The target is an NYN domain-containing protein from Suessiales, possibly a single domain of it: MAKRCTLLMDSDVHGPPSWPVALEVVRSEGSLVSASIFIAEGTGFTMDTDWGKRLQELGIEPKVVPAKEASIELCAEAMRLVMEEDVNVVCLAVKEDDFATLSQKLRTAGNTAGKQFSILEIGSLGDS

The starting design is a 63-residue minibinder: RNKKLRERFIEKFEENFKEYYEKKYAKAREKGEPFSLEEIEKGLEGDRPKFRKIFKVFLDFFP

A model of the two together, with the target as the first chain:
């Protein structure tokens, strides 16, 4: 059976050029069952913006979150997906430096539960 | 400052799993208070022990 995969992205790190690359990486792991991007409120984002239209085109769900709380929301959503949605592979498109210590411990803890966590090493163009 | 981020994570986790914990902690929920860390860990330990380690890793990210 194909692995059930999800993509969780922090918009502060990965702008639009990175989004289709991240999707391709996750789809190589198995069946992509969801993809979300966490966008800080107060940025002017709406579904009618260029970002909104591109996200809709790519099938990525925007989640608007309080400023500076993207990592909190991302981690909480990861727990929900592995516990409630039977997700097997969680790919995190986040700033690697901020999550470097987390990544090894998370992979180890995930493996004991039969869950794969990967922090994606995608070049960031976060300018847009 | 770090305690604020940690408590925000606990709050968001609890928001995502209110239904899961509601039966287990009904009296605490009658007061409308969020679950404490100890309540969350005990719930995971008893019902979902394989996910407890993942929760602890995320929790420690927010010291």
């Amino acid at each position: 059976m194909a692995k059930r995969c999800t993509l969780l992205m922090d918009s502060d790190v990965h702008g639009p050029p990175s989004w289709p690359v991240a999707l391709e990486v996750v789809r190589s792991e198995g069946s992509l069952v969801s993809a979300s991007i966490f966008i800080a409120e107060g940025t002017g984002f709406t579904m009618d913006t260029d970002w909104g239209k591109r996200l809709q085109e790519l099938g990525i769900e925007p989640k608007v979150v309080p400023a500076k709380e993207a990592s909190i929301e991302l981690c909480a959503e990861a727990m929900r997906l592995v516990m409630e949605e039977d997700v097997n592979v969680v790919c995190l498109a986040v700033k690697e430096d901020d999550f470097a210590t987390l990544s090894q411990k998370l992979r180890t803890a995930g493996n004991t539960a039969g869950k794969q966590f990967s922090i994606l090493e995608i070049g960031s163009l976060g300018d847009s | 400052r770090n305690k604020k981020l940690r408590e925000r994570f606990i709050e968001k986790f609890e928001e995502n799993f209110k239904e899961y914990y509601e039966k287990k902690y009904a009296k605490a929920r009658e007061k409308g208070e969020p679950f404490s860390l100890e309540e969350i860990e005990k719930g995971l330990e008893g019902d979902r022990p394989k996910f407890r380690k993942i929760f602890k890793v995320f929790l420690d990210f927010f010291p």

Nothing here has been tested at the bench, and all structures and effects on binding are computed predictions.

## Variant 1: Asn16Val and Val57Ile

Together, Asn16Val and Val57Ile are predicted to strengthen binding over the starting design. In the binder's first helix, Asn16 donates a hydrogen bond to the backbone of target Ala76 and rests against Arg80. Valine gives up that bond but makes nonpolar contact with both residues. In the third helix, Ile57 meets the same target residues as the valine it replaces, Lys105 and Leu106, with one more carbon to bury. Elsewhere, binder Ile54 loses touch with target Gly110, and binder Phe55 with target Met79.

Both mutations add hydrophobic surface, which plausibly outweighs these losses, though their shares cannot be separated. This variant becomes the reference.

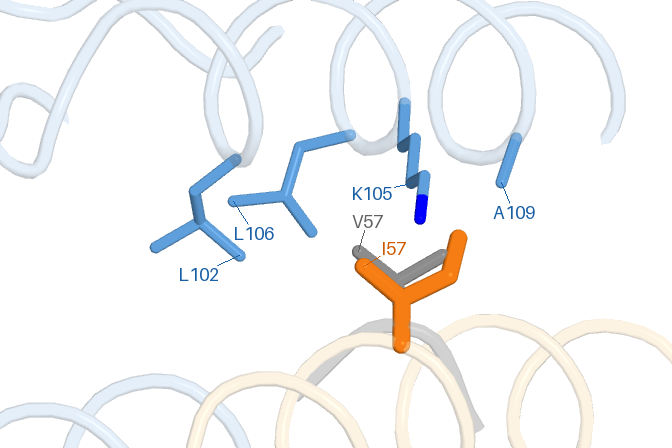
Val57Ile beside target Leu102, Lys105, Leu106 and Ala109, with the old side chain in gray, the new one in orange and the target's residues in blue. Throughout, dashed lines are the polar contacts of just the one model drawn; some don't hold up in repeat predictions, and the text doesn't count them.

## Variant 2: Phe9Leu, Ile54Leu and Asp60Gln

With Phe9Leu, Ile54Leu and Asp60Gln, predicted affinity decreases sharply, and the binder has no reliable placement. In the reference, Phe9 in the first helix covers target Ile72, Cys75 and Ala76, while Ile54 in the third lies against target Met79, Ala109 and Phe117. Asp60, further along that helix, has no lasting contact. Leucine offers less surface than a phenyl ring and branches differently from isoleucine, so either hydrophobic swap could spoil the fit. This variant alone cannot say which of the three mutations matters.

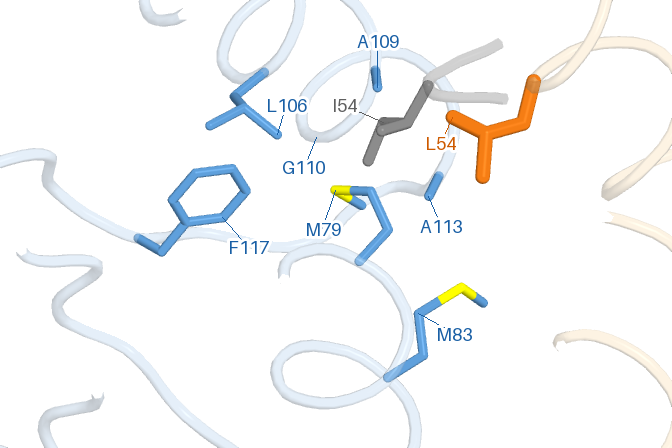
Ile54Leu with target Met79, Ala109, Phe117 and their neighbors.

## Variant 3: Asp60Gln

Asp60Gln by itself scores far below the reference and leaves the binding mode uncertain. Since Asp60 holds no target residue steadily, the contacts do not explain this. Its negative charge may be useful near target Lys105 or within the binder, but that is conjecture. The mutation is enough to account for a drop like that of variant 2, so the two leucines there remain unjudged.

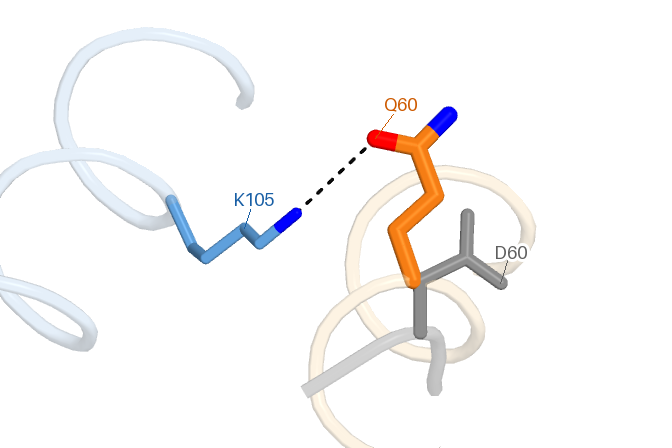
Asp60Gln and target Lys105.

## Variant 4: Lys50Ile and Asp60Gln

Combining Lys50Ile with Asp60Gln is predicted to weaken binding greatly, with no dependable model of the complex. In the reference, Lys50 of the third helix lies along target Thr112 and Ala113 and hydrogen-bonds to the Thr112 backbone. An isoleucine side chain cannot make that bond. Because Asp60Gln is so damaging alone, however, the result shows only that Lys50Ile does not rescue it.

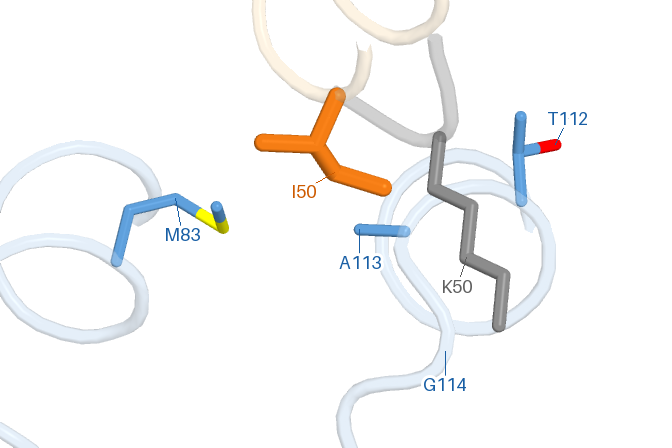
Lys50Ile near target Met83, Thr112, Ala113 and Gly114.

## Variant 5: Phe13Thr

Phe13Thr brings a steep decrease in predicted affinity. From the binder's first helix, Phe13 presses against target Met79 and Met83, whose flexible, sulfur-containing side chains suit an aromatic ring. The small, polar threonine only grazes target Ala76 and Met79. Binder Phe55 regains contact with Met79, but binder Leu44 comes away from target Met83 and binder Phe51 from target Lys115. The likely lesson is that the methionine patch needs a large hydrophobic cover, without which the surrounding packing also loosens.

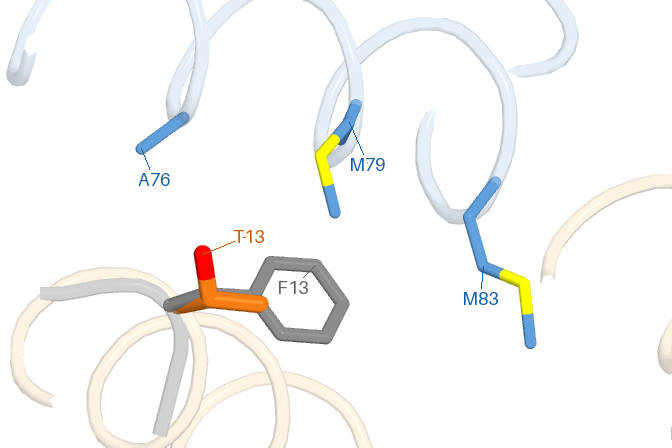
Phe13Thr with target Ala76, Met79 and Met83.

## Variant 6: Lys50Arg

The Lys50Arg variant falls far below the reference in predicted affinity, and the model cannot settle on how it docks. Arginine keeps the positive charge and can still donate hydrogen bonds, so charge alone does not appear to satisfy this position. Its broad guanidinium group may fit poorly where lysine meets target Thr112 and Ala113, but there are no trustworthy new contacts to confirm that.

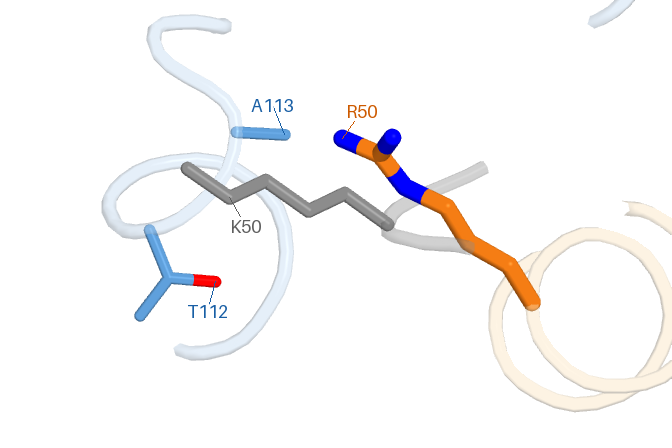
Lys50Arg, with the variant laid onto the reference pose, beside target Thr112 and Ala113.

## Variant 7: Gly46Arg and Ile54Leu

Gly46Arg and Ile54Leu together are predicted to weaken binding. Position 46, in the binder's second helix, stays out of steady contact as either residue. Leu54 keeps target Met79 and picks up Val82, but gives up Ala109 and Phe117.

The whole binder also moves. Its Phe61 gains target Cys75, while in the first helix Arg8 loses target Ile72, Phe9 loses target Ala76, and Lys12 no longer lies against target Glu73. Altered branching at position 54 could be what reseats the binder, although the pair does not isolate it.

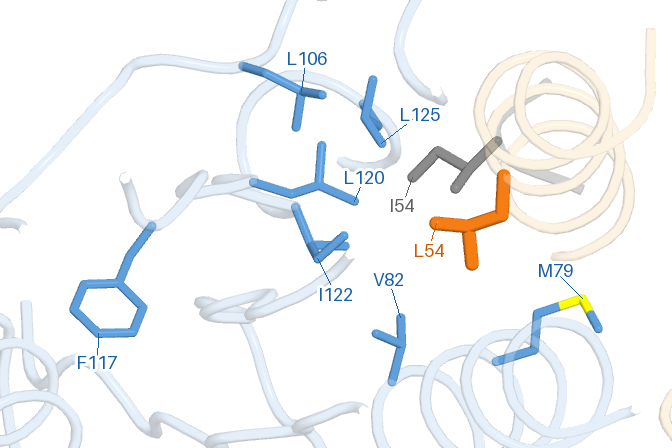
Ile54Leu among target residues including Met79, Val82, Leu106 and Phe117.

## Variant 8: Tyr20Thr and Gly46Arg

Pairing Tyr20Thr with Gly46Arg scores below the reference. Tyr20, in the first helix, leans on target Met83 and has a hydrogen bond to target Glu84 that involves the backbone. The much shorter threonine merely brushes Glu84, and Arg46 again finds no stable partner on the target. Uncovering Met83 is a plausible cause, consistent with Phe13Thr, but the arginine may contribute too.

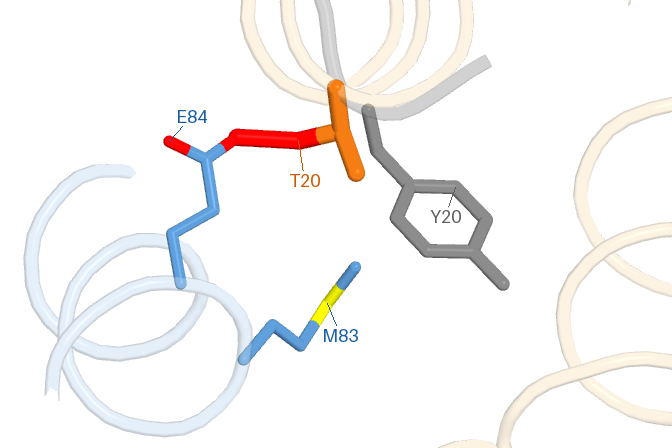
Tyr20Thr next to target Met83 and Glu84.

## Variant 9: Lys12Glu

Predicted affinity decreases markedly with Lys12Glu, and no convincing docked arrangement emerges. In the reference, this first-helix lysine lays its aliphatic stem along target Ile72, Glu73 and Ala76 and forms a salt bridge with Glu73. Glutamate would remove the bridge and bring like charges together, which probably explains why this acidic stretch of the target disfavors it.

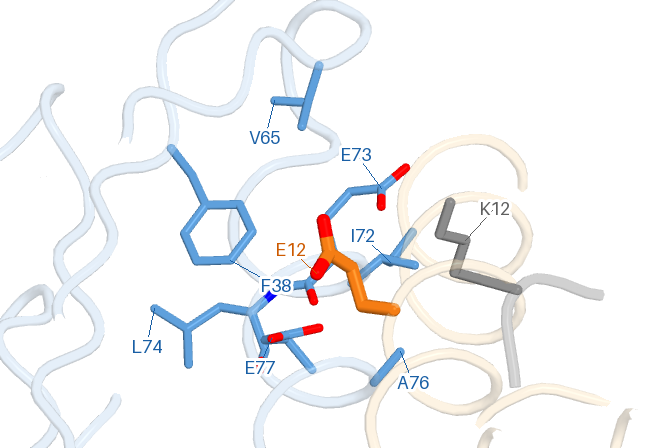
Lys12Glu, with the variant superimposed on the reference pose, near target Ile72, Glu73, Ala76 and Glu77.

## Variant 10: Phe62Tyr

Phe62Tyr is predicted to weaken binding severely, leaving the binder's position unresolved. Phe62 sits in the loop after the third helix and nestles against target Ser71, Ile72 and Cys75. Tyrosine adds only a hydroxyl, so the result suggests that the site lacks either room for it or a hydrogen-bonding partner to repay its burial.

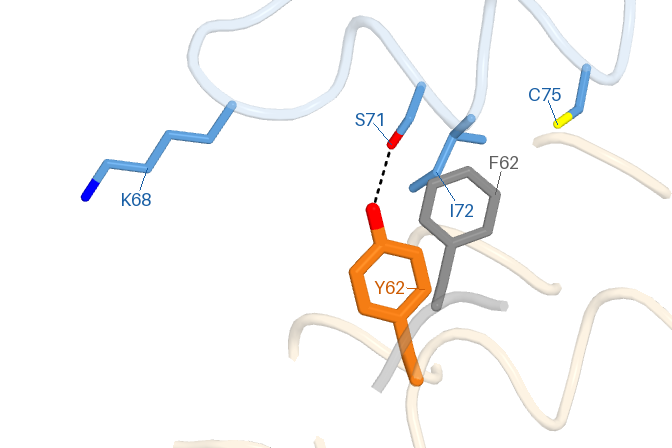
Phe62Tyr with target Lys68, Ser71, Ile72 and Cys75.

## Variant 11: Asp47Ala

Asp47Ala scores above the reference. Neither residue at this second-helix position makes sustained contact with the target, so the effect appears indirect. Binder Ile54 now reaches target Val82, and binder Phe55 returns to target Met79. Alanine favors a helix more than aspartate does and carries no charge, so it may help the binder present its hydrophobic face. This variant becomes the reference, carrying Asn16Val, Asp47Ala and Val57Ile.

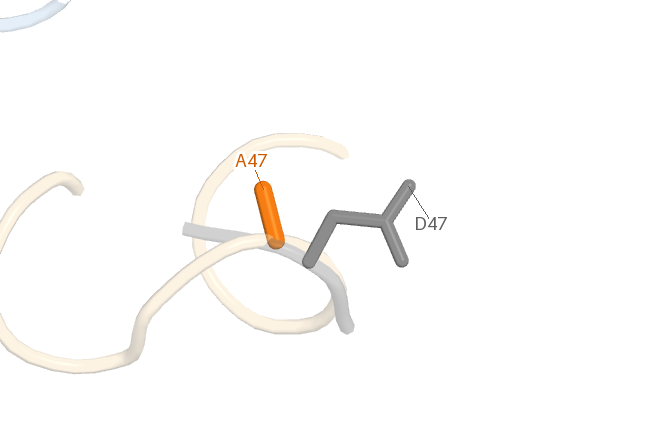
Asp47Ala, with no target residue close enough to be drawn.

## Variant 12: Asp60Gln

On the new reference, Asp60Gln produces a large decrease in predicted affinity, and the docking is again uncertain. Asp60 still has no persistent target contact to explain this. Seeing the same effect in two backgrounds argues for keeping the aspartate, even though an inspection of the interface would mark it as free to change.

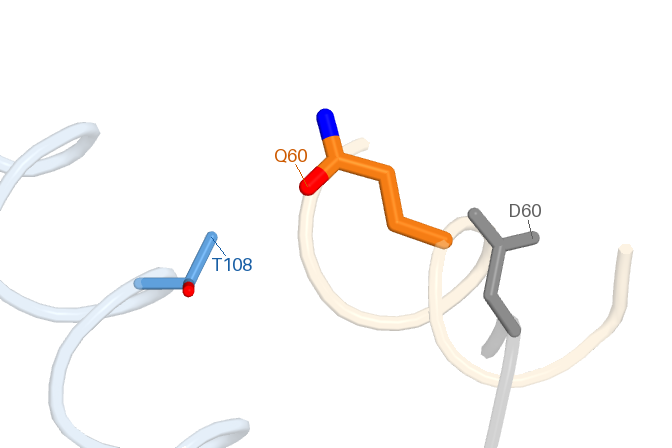
Asp60Gln and target Thr108.

## Variant 13: Phe61Leu

Phe61Leu lands far below the reference in predicted affinity, without a credible bound arrangement. Near the end of the third helix, Phe61 rests against target Asp98, Phe99 and Leu102. Leucine is also hydrophobic, but it is smaller and lacks a flat aromatic face. The ring's reach and its fit against Phe99 therefore seem to matter beyond simple greasiness.

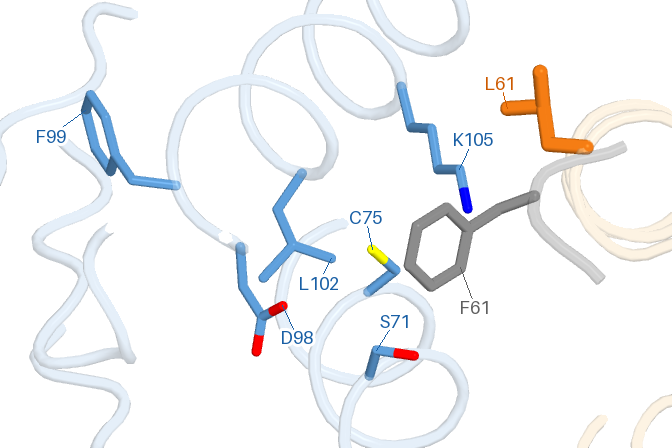
Phe61Leu with target Asp98, Phe99, Leu102 and nearby residues.

## Variant 14: Val16Trp, Phe55Ala and Phe61Leu

Val16Trp, Phe55Ala and Phe61Leu in combination are predicted to weaken binding drastically, and the complex cannot be modelled with confidence. Tryptophan puts a bulky ring where Val16 touches target Arg80, and alanine removes the third-helix ring that meets target Met79. Crowding at one site and a cavity at the other are both possible. Phe61Leu already causes a large drop alone, so neither companion can be blamed individually.

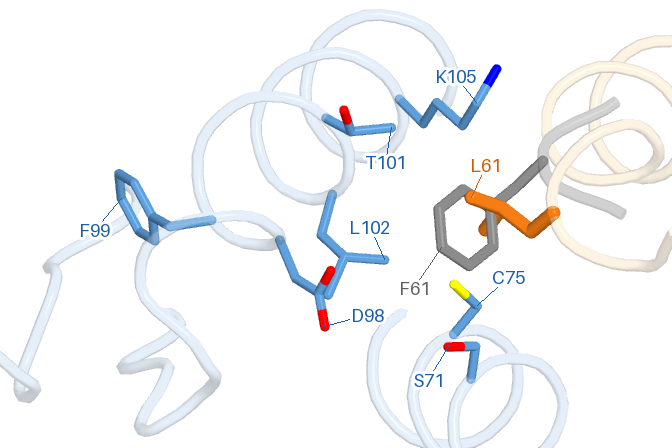
Phe61Leu amid target residues including Cys75, Asp98, Phe99 and Leu102.

## Variant 15: Asp60Gln and Phe61Leu

The double mutation Asp60Gln and Phe61Leu scores far below the reference. Here the model does place the binder, in a shifted position. Gln60 touches target Leu102, while Leu61 keeps target Phe99 and Leu102 but loses Asp98.

Binder Val16 gains target Ala76 and Met79, and binder Lys23 reaches target Glu84. Meanwhile, binder Arg8, Phe9 and Lys12 lose their packing against target Ile72, Ala76 and Glu73, respectively, as in variant 7. The new contacts apparently do not make up for the original seating of the first helix and the missing ring.

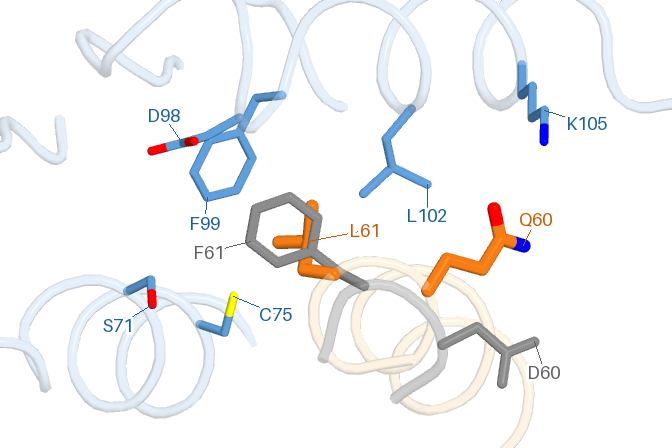
Phe61Leu and Asp60Gln near target Asp98, Phe99, Leu102 and Lys105.

## Variant 16: Arg8Tyr and Phe58Leu

With Arg8Tyr and Phe58Leu, predicted affinity decreases steeply and no binding mode stands out as reliable. In the reference, Arg8 forms a salt bridge with target Glu69 and lies against Ile72, and a neutral tyrosine cannot preserve that bridge. Phe58 projects from the third helix into a pocket lined by target Cys75, Ala78, Met79, Leu102, Leu106 and Phe117, which leucine would probably underfill. Either loss could be responsible.

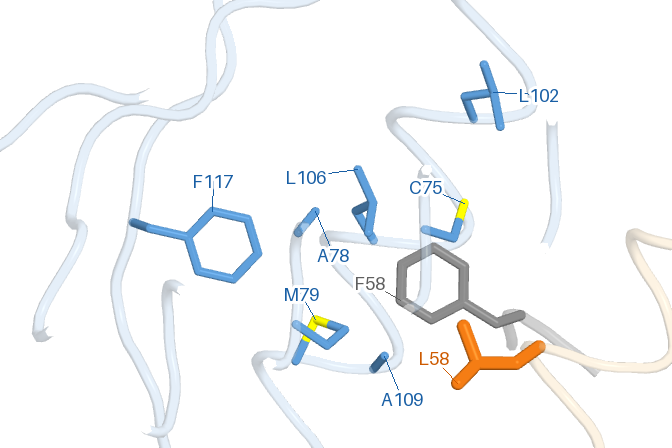
Phe58Leu with target Cys75, Ala78, Met79, Leu102, Leu106 and Phe117.

## Variant 17: Leu5Gln, Gly46Arg and Lys53Glu

Leu5Gln, Gly46Arg and Lys53Glu are jointly predicted to strengthen binding. Early in the first helix, Gln5 keeps the leucine's contact with target Ile72, while Arg46 has no regular contact. In the third helix, Glu53 settles against target Ala109, where Lys53 had no steady partner. Binder Lys50 loses its hydrogen bond to the target Thr112 backbone, so that bond appears dispensable.

The added contact may help, as may replacing a helical glycine, but no mutation can be credited alone. Arg46 is at least tolerated here, which points suspicion in variants 7 and 8 toward Ile54Leu and Tyr20Thr. All three mutations are kept.

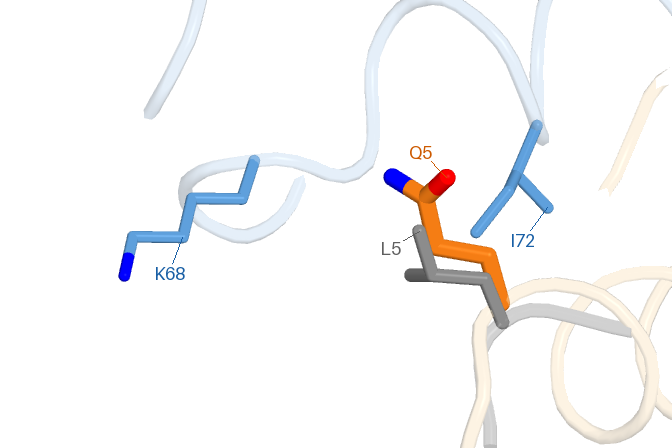
Leu5Gln beside target Lys68 and Ile72.

## The final design

Variant 17 is the best design overall, scoring far above the start with a confidently modelled interface. It carries Leu5Gln, Asn16Val, Gly46Arg, Asp47Ala, Lys53Glu and Val57Ile.

Its sequence is: RNKKQRERFIEKFEEVFKEYYEKKYAKAREKGEPFSLEEIEKGLERARPKFREIFKIFLDFFP

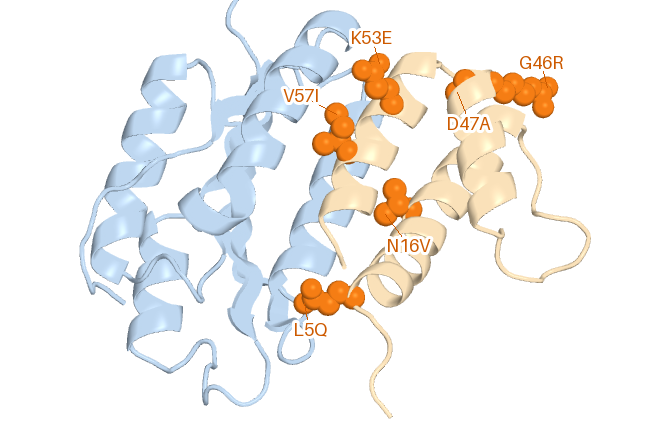
The final complex, with the target in pale blue, the binder in pale orange and the side chains that differ from the start as orange spheres.

## What this target wants

The predictions favor a binder that covers the target's hydrophobic helical surface with aromatic rings. Binder Phe13 belongs over target Met79 and Met83, Phe61 against target Phe99 and Leu102, and Phe62 against target Ser71, Ile72 and Cys75. Shrinking either of the first two or adding a hydroxyl to the third is strongly disfavored. Binder Phe9, Tyr20, Ile54, Phe55 and Phe58 also carry the modelled interface and are worth keeping, though they were only changed in combination.

Beside this core, the predictions favor positive charge facing the target's acidic residues: binder Lys12 for Glu73 and, less certainly, binder Arg8 for Glu69. Avoid glutamate at binder position 12, arginine at 50 and glutamine at 60, however harmless the last two look.

The predicted gains come from around the core: branched hydrophobic residues at binder positions 16 and 57, alanine at 47, and the combination of Gln5, Arg46 and Glu53. Of these, only Ala47 is supported by a mutation made alone.